Side-chain substitutions in a nanobody against a DUF2835 protein

The target is a DUF2835 family protein from Gammaproteobacteria, possibly a single domain of it: MSNPGPAVSSIDVRLSIPAQEYLRLYQSGVANVSAVAVDGRRVQFPSRALRPFVTHQGVVGMFRLYLDEDNRLVNLVRV

The starting nanobody, numbered sequentially along the chain like the target, is: QVQLQESGGGLVQAGGSLRLSCAASGSISNVLAMTWYRQAPGKQREWVATMWGFGGSDYASSVEGRFTLSRDNAKNTVYLQMNSLKPEDTAVYYCNLDTNTDDYWGQGTQVTVSS

The two are predicted to dock like this:
Amino acid sequence: MSNPGPAVSSIDVRLSIPAQEYLRLYQSGVANVSAVAVDGRRVQFPSRALRPFVTHQGVVGMFRLYLDEDNRLVNLVRV
Amino acid sequence: QVQLQESGGGLVQAGGSLRLSCAASGSISNVLAMTWYRQAPGKQREWVATMWGFGGSDYASSVEGRFTLSRDNAKNTVYLQMNSLKPEDTAVYYCNLDTNTDDYWGQGTQVTVSS
């Protein structure tokens, strides 16, 4: 019996999601966000992970995704 | 733990008005959005309107100008004022509360608009 595994890697993404684009997640039920990381990799992660960072300006900034050995999101922070 | 309760639904003639309420009980913090959805028989759930915790509201084009969101923060209640109702507005209306950590759903309230 265990919680999700510990983070073994991280990937940085710069996000600039207008509030109207974030609204689309409620409108269409889209559960994931897709973005291109700083290193060029495409990443997809749950939109709910961005909840603490949504403001009138949308979601803007540099974020670090911590991933476990199965590439599951462990945590997401602003950097 | 949070529970949501919708109320204010009912039967109304076309052109009439109803005011739906979505009241939250329990401890709530860090509200991101409250959203109304509706679902008519045989159809997929449809987004109606969203009220943001940081302010402002957005509406589906089908209801814009006819429906208005408002909030009473002291009562932890969001209202949907529905004016100029049409038969196509007939549906079960659900509220959703989205916080920084979780989301919550009410049980729904029936709105029926007769011609």

All structures here are computed rather than measured, so every effect on binding is a prediction.

What happens when we change the binder's leucine 32 to valine, in CDR1? Predicted binding is stronger. Leu32 rests against the target's Tyr22, Arg51 and Val54. The shorter valine gives up Tyr22 and keeps the others, while the binder's Trp52 gains contact with Val54. A smaller side chain may let its neighbors settle closer. This mutant becomes the baseline, the design that further substitutions build on and are compared with.

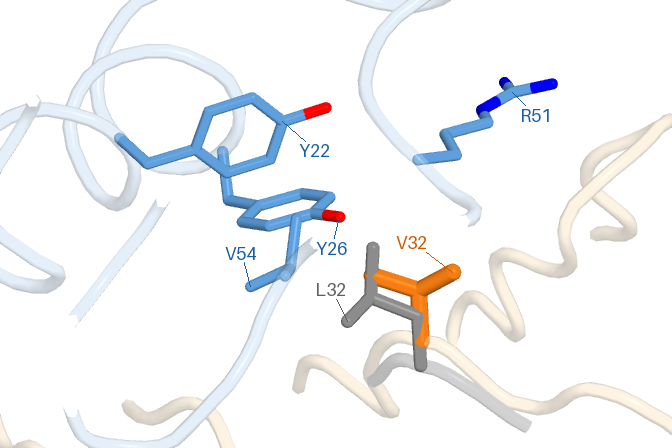
Leucine 32 to valine, with the old side chain gray, the new one orange, and target Tyr22, Tyr26, Arg51 and Val54 blue. Each close-up shows one of several predicted models, with close polar atoms joined by dashes; the text goes by what most predictions agree on, which may be fewer bonds.

Suppose we change phenylalanine 54 to asparagine in CDR2 and aspartate 98 to glutamine in CDR3? The mutant ranks far lower, with no dependable binding pose. Phe54 normally lies on the target's loop of Val54, Thr55 and His56. Asp98 touches and hydrogen-bonds to the target's Tyr26 and forms a salt bridge with its Arg51. An aromatic surface and a negative charge disappear together, so either could be responsible.

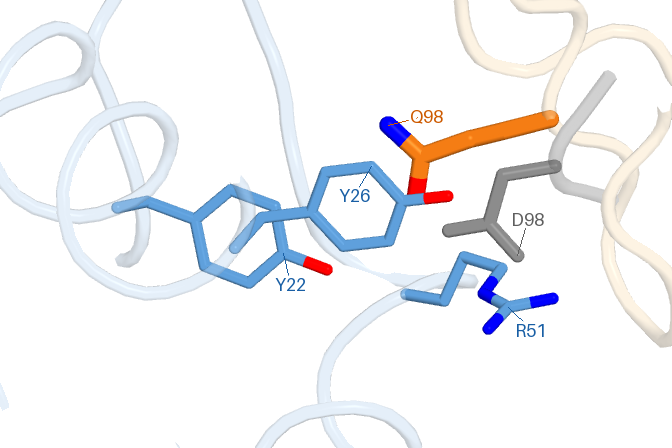
Aspartate 98 to glutamine, beside target Tyr22, Tyr26 and Arg51.

What about threonine 50 to glutamine in CDR2, with aspartate 98 to tyrosine? Predicted affinity is much lower, and the complex cannot be placed reliably. Thr50 sits against Leu23 on a target helix, where a longer polar chain may fit poorly. Tyrosine can hydrogen-bond, but it cannot supply Asp98's charge.

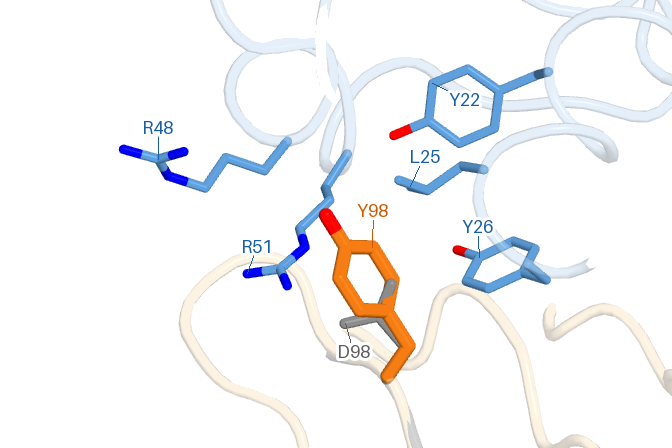
Aspartate 98 to tyrosine, overlaid on the baseline pose near target Tyr22, Tyr26 and Arg51.

How does phenylalanine 54 to leucine fare alongside asparagine 100 to isoleucine in CDR3? This is a far poorer predicted binder, with an uncertain orientation. Leucine is hydrophobic but lacks the flat ring that covers the target's loop, and isoleucine puts a branched hydrocarbon where Asn100 meets the target's Pro52. Evidently the interface can be lost even with Asp98 in place.

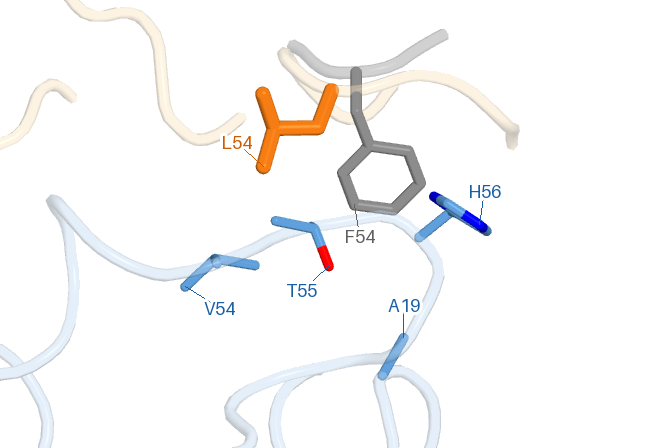
Phenylalanine 54 to leucine, overlaid on the baseline pose near target Val54, Thr55 and His56.

And if we pair phenylalanine 54 to tyrosine with aspartate 98 to phenylalanine? The modelled interaction gets much weaker, and no convincing pose emerges. The first substitution adds only a hydroxyl, while the second can make neither the hydrogen bond to target Tyr26 nor the salt bridge to Arg51. Chemistry points to position 98, though the pair does not isolate it.

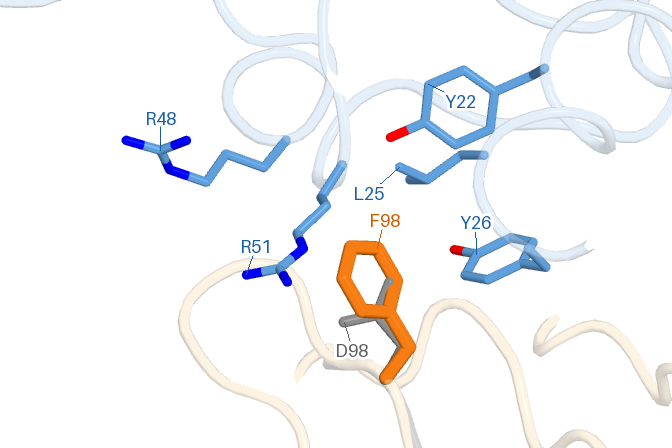
Aspartate 98 to phenylalanine, overlaid on the baseline pose near target Tyr22, Tyr26 and Arg51.

What follows from tryptophan 52 to tyrosine in CDR2, plus asparagine 100 to glutamate? Predicted binding is far weaker, and the docking becomes unclear. Trp52 spans the target's Tyr22, Leu23, Tyr26 and Val54. Tyrosine may bring an unwelcome hydroxyl to this largely nonpolar patch, or glutamate's charge may sit badly beside target Pro52.

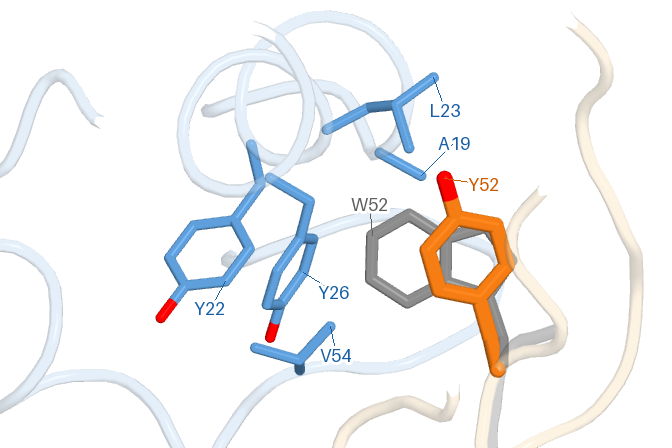
Tryptophan 52 to tyrosine, overlaid on the baseline pose near target Tyr22, Leu23, Tyr26 and Val54.

Now take aspartate 98 to tryptophan and asparagine 100 to tryptophan: how does that rank? Far lower, without a trustworthy pose. Bulky rings replace the small polar groups facing the target's Tyr26, Arg51 and Pro52, so crowding and the lost salt bridge are both plausible causes.

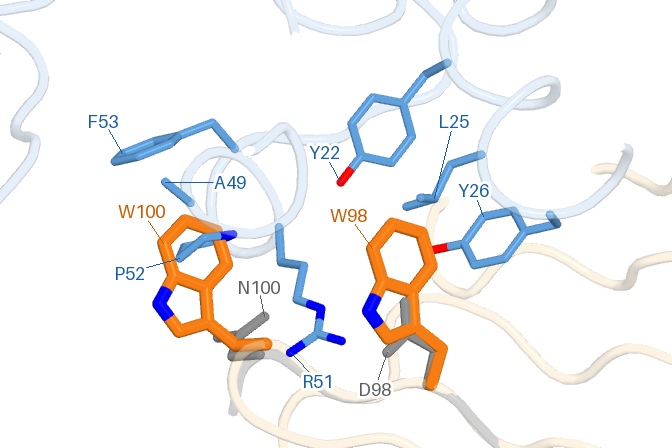
Tryptophans at binder positions 98 and 100, overlaid on the baseline pose near target Tyr26, Arg51 and Pro52.

What does aspartate 98 to arginine do on its own? Predicted affinity falls sharply, and the binder finds no settled position. Here the effect belongs to position 98 alone. A long, positive side chain replaces the partner of the target's Arg51, probably turning attraction into repulsion.

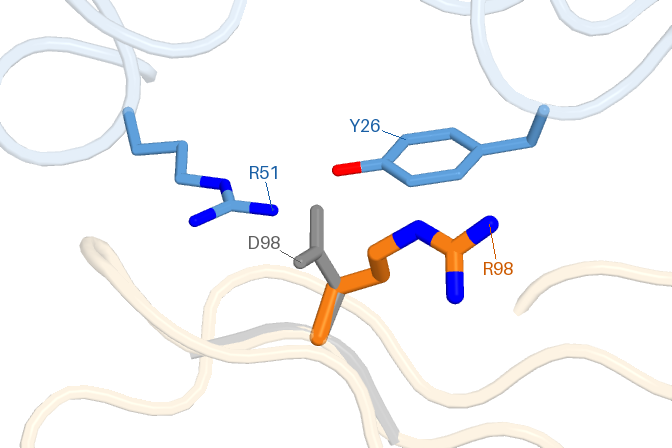
Aspartate 98 to arginine, overlaid on the baseline pose near target Tyr26 and Arg51.

How about phenylalanine 54 to isoleucine, with aspartate 103 to asparagine in CDR3? The mutant is a much poorer predicted binder, and its placement is unreliable. Asp103 forms a salt bridge with target Arg51 in the starting design but only grazes it in the baseline. That makes the loss of Phe54's ring the likelier cause, although the lost charge may contribute.

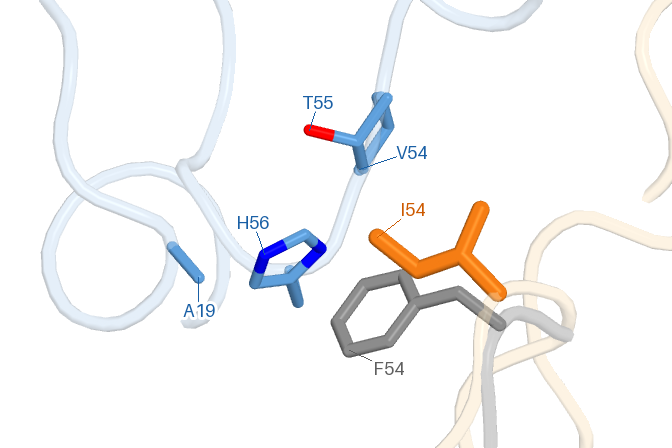
Phenylalanine 54 to isoleucine, overlaid on the baseline pose near target Val54, Thr55 and His56.

What do we get from threonine 50 to phenylalanine and asparagine 100 to valine? The modelled interaction gets weaker. Phe50 reaches the target's Tyr26 as well as Leu23, and Val100 keeps Pro52 while its backbone hydrogen-bonds to Arg51. The binder's Val32 trades target Val54 for Tyr26. Meanwhile, in the framework, Tyr37 loses its hydrogen bond to the backbone of target Tyr26, and Trp47 loses Leu23. The local gains seem to cost more elsewhere than they bring.

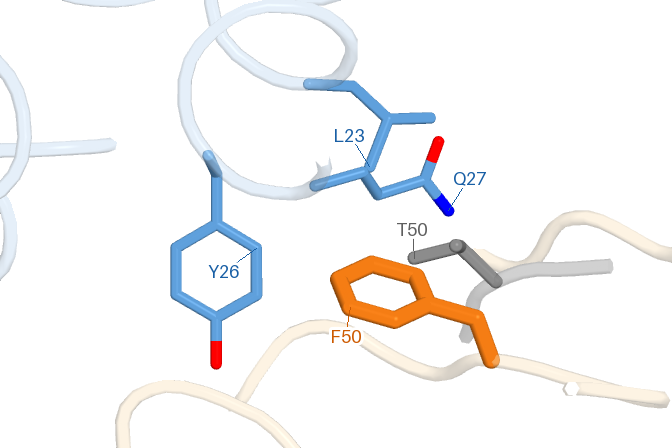
Threonine 50 to phenylalanine, beside target Leu23, Tyr26 and Gln27.

What if the only substitution is glycine 56 to leucine, in CDR2? It ranks lower. Neither residue makes lasting contact with the target, so the contacts offer no explanation.

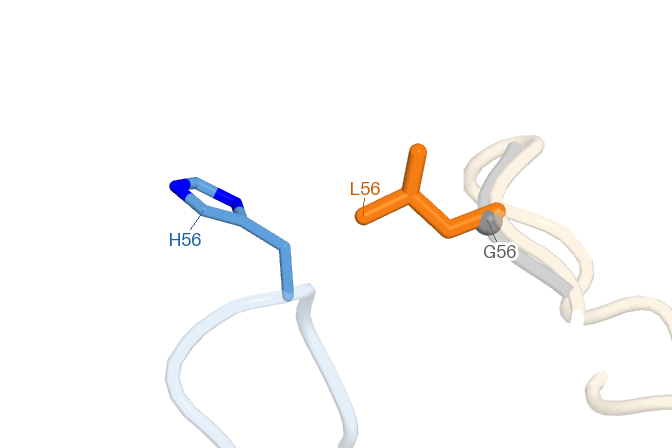
Glycine 56 to leucine, shown with target His56.

Where does aspartate 98 to threonine leave us? Predicted binding is much weaker, with no credible pose. Threonine is small, polar and neutral, so neither bulk nor charge repulsion is a likely cause. The suggestion is that the target's Tyr26 and Arg51 need the carboxylate itself.

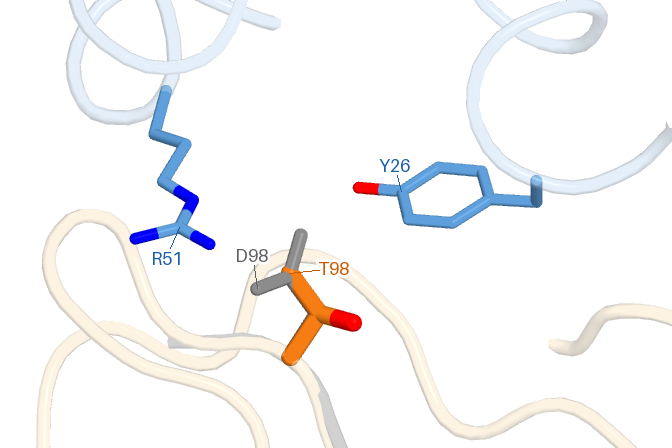
Aspartate 98 to threonine, overlaid on the baseline pose near target Tyr26 and Arg51.

Consider aspartate 98 to asparagine with aspartate 102 to asparagine, both in CDR3: what happens? The modelled interaction gets far weaker, and the arrangement of the chains is left in doubt. Asparagine keeps nearly the same shape but removes the charge. Asp102 only brushes target Arg51, so the salt bridge from Asp98 is probably the greater loss.

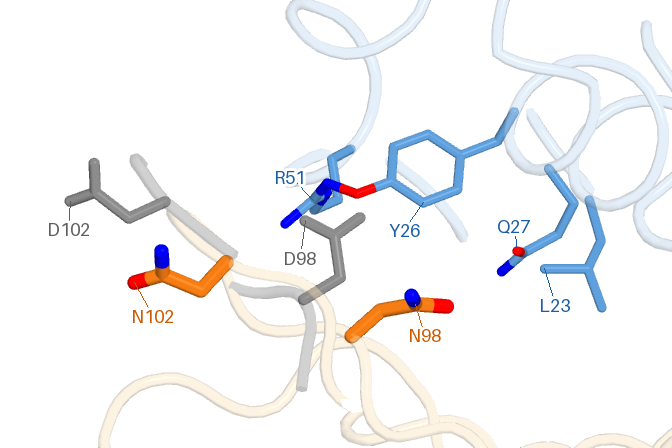
Asparagines replacing binder aspartates 98 and 102, shown with target Tyr26 and Arg51.

What comes of combining tryptophan 52 to methionine with glycine 56 to leucine? Predicted affinity is higher. Met52 keeps the target's Tyr22, Leu23 and Tyr26 but releases Val54, and Leu56 now lies against the target's Ala19 and Leu23. The binder's Thr50 gains Tyr26 and its Phe54 gains Ala19, while Trp47 loses Leu23 and Tyr26. Since Leu56 alone ranks lower, the slimmer, flexible methionine may be what lets it reach the helix. Both substitutions enter the baseline.

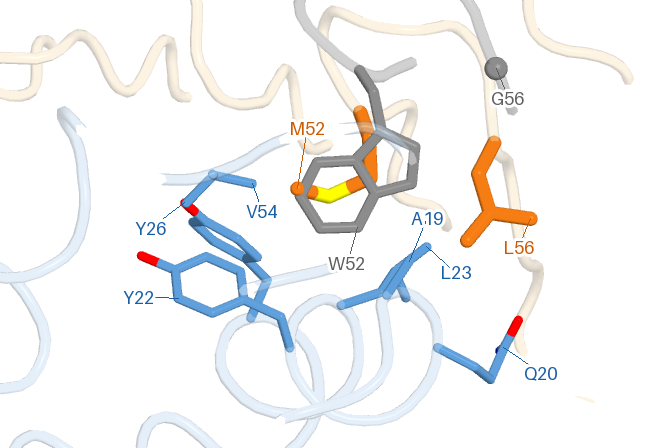
Tryptophan 52 to methionine and glycine 56 to leucine, beside target Ala19, Tyr22, Leu23 and Tyr26.

From there, what is the effect of methionine 52 to asparagine? The mutant ranks far lower and has no well-defined pose. A short amide presumably cannot cover the target's Tyr22, Leu23 and Tyr26 as tryptophan and methionine do.

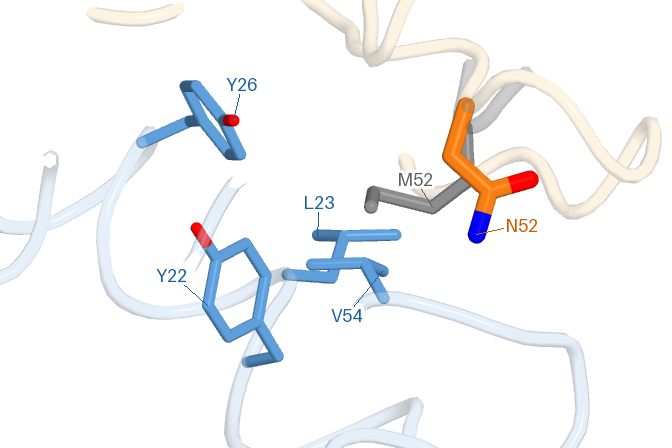
Methionine 52 to asparagine, overlaid on the baseline pose near target Tyr22, Leu23 and Tyr26.

How do alanine 33 to valine in CDR1 and serine 57 to isoleucine in CDR2 perform together? Predicted binding is far weaker. Position 33 still touches the target's Tyr26, and position 57 still only skims Leu23, but the binder's Thr50 and Met52 both lose Tyr26. The larger valine may hold that ring away from them, though it is not tested alone.

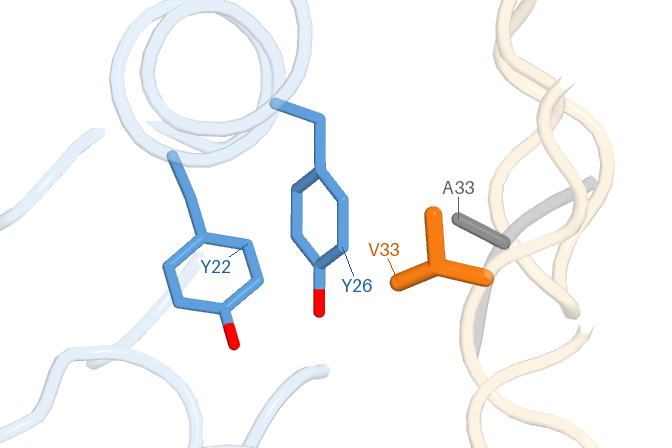
Alanine 33 to valine, beside target Tyr22 and Tyr26.

What about glycine 53 to tyrosine and serine 57 to threonine, both in CDR2? The result is a better predicted binder. Gly53 has no steady contact, whereas Tyr53 hydrogen-bonds to the backbone of the target's Val54. Thr57, like serine, hardly reaches target Leu23. The new bond is a plausible explanation, but the substitutions arrive together, and both are carried into the baseline.

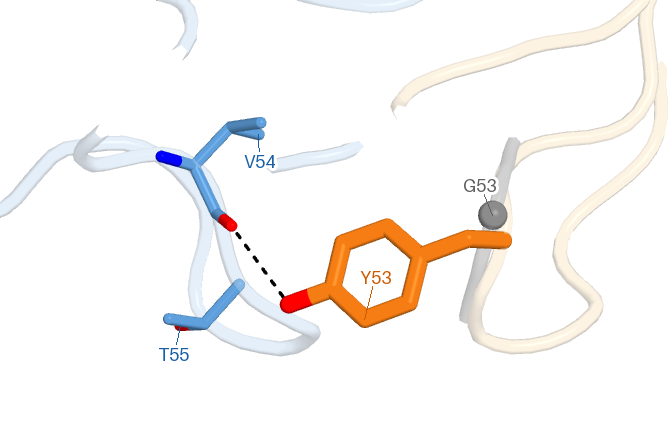
Glycine 53 to tyrosine, beside target Val54 and Thr55.

Suppose we make leucine 56 to aspartate and asparagine 100 to arginine? Predicted affinity is lower. Arg100 hydrogen-bonds to the target's backbone at Arg51, Pro52 and Val54, and the binder's Tyr53 picks up Thr55. But Asp56 scarcely meets the nonpolar Ala19 and Leu23 that leucine covers. The binder also loses Asp58's hydrogen bond to target Gln20, along with Val32's contact and Thr99's backbone hydrogen bond to Arg51. The new bonds apparently do not repay these losses.

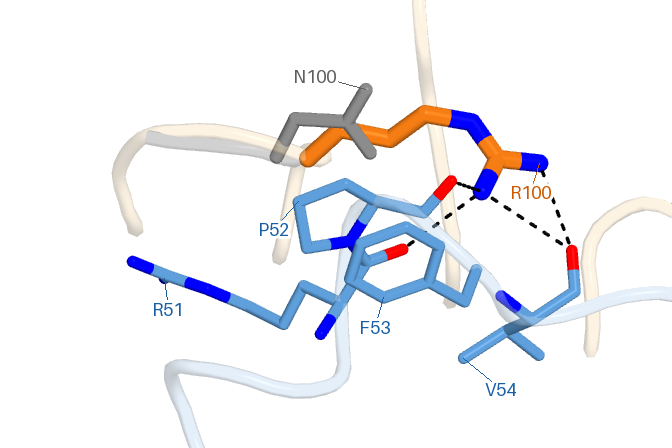
Asparagine 100 to arginine, beside target Arg51, Pro52 and Val54.

And what does aspartate 103 to glutamine do? Predicted binding is essentially unchanged, so the baseline keeps its aspartate. Both side chains make only glancing contact with the target's Arg51, which suggests that this charge, unlike the one at 98, is dispensable here.

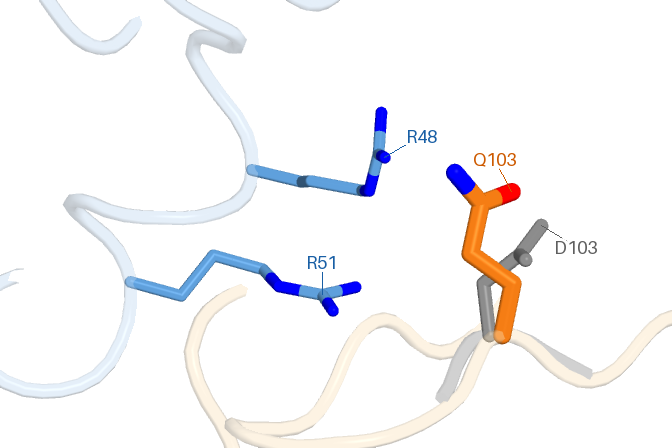
Aspartate 103 to glutamine, shown with target Arg48 and Arg51.

The best design overall therefore carries Val32, Met52, Tyr53, Leu56 and Thr57. It ranks far higher than the start, and its interface is modelled with confidence.

Its sequence is: QVQLQESGGGLVQAGGSLRLSCAASGSISNVVAMTWYRQAPGKQREWVATMMYFGLTDYASSVEGRFTLSRDNAKNTVYLQMNSLKPEDTAVYYCNLDTNTDDYWGQGTQVTVSS

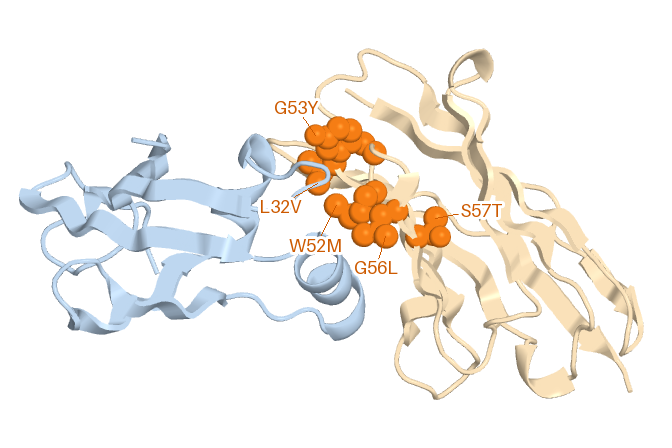
The final complex, with the target pale blue, the binder pale orange and the side chains that differ from the start as orange spheres.

So what does this target want from a binder? The predictions favor an aspartate at binder position 98, joining the target's Tyr26 and Arg51, with the backbone of binder residues 99 to 101 also hydrogen-bonding to Arg51. Every mutant lacking that aspartate ranks far lower. Along the target helix bearing Ala19, Tyr22, Leu23 and Tyr26, they favor small side chains at binder positions 33 and 50 and the hydrophobic pairing of Met52 with Leu56. The binder's Tyr37 and Asp58 add hydrogen bonds to the target's Tyr26 backbone and Gln20.

Toward the target's loop, the predictions favor the binder's compact Val32, a Tyr53 that reaches the backbone, and Phe54 against target Thr55 and His56, although Phe54 is only ever replaced alongside another substitution. They argue against neutralizing or reversing the charge at 98, putting short polar groups on the hydrophobic patch, and adding bulk that displaces existing contacts around the target's Tyr26.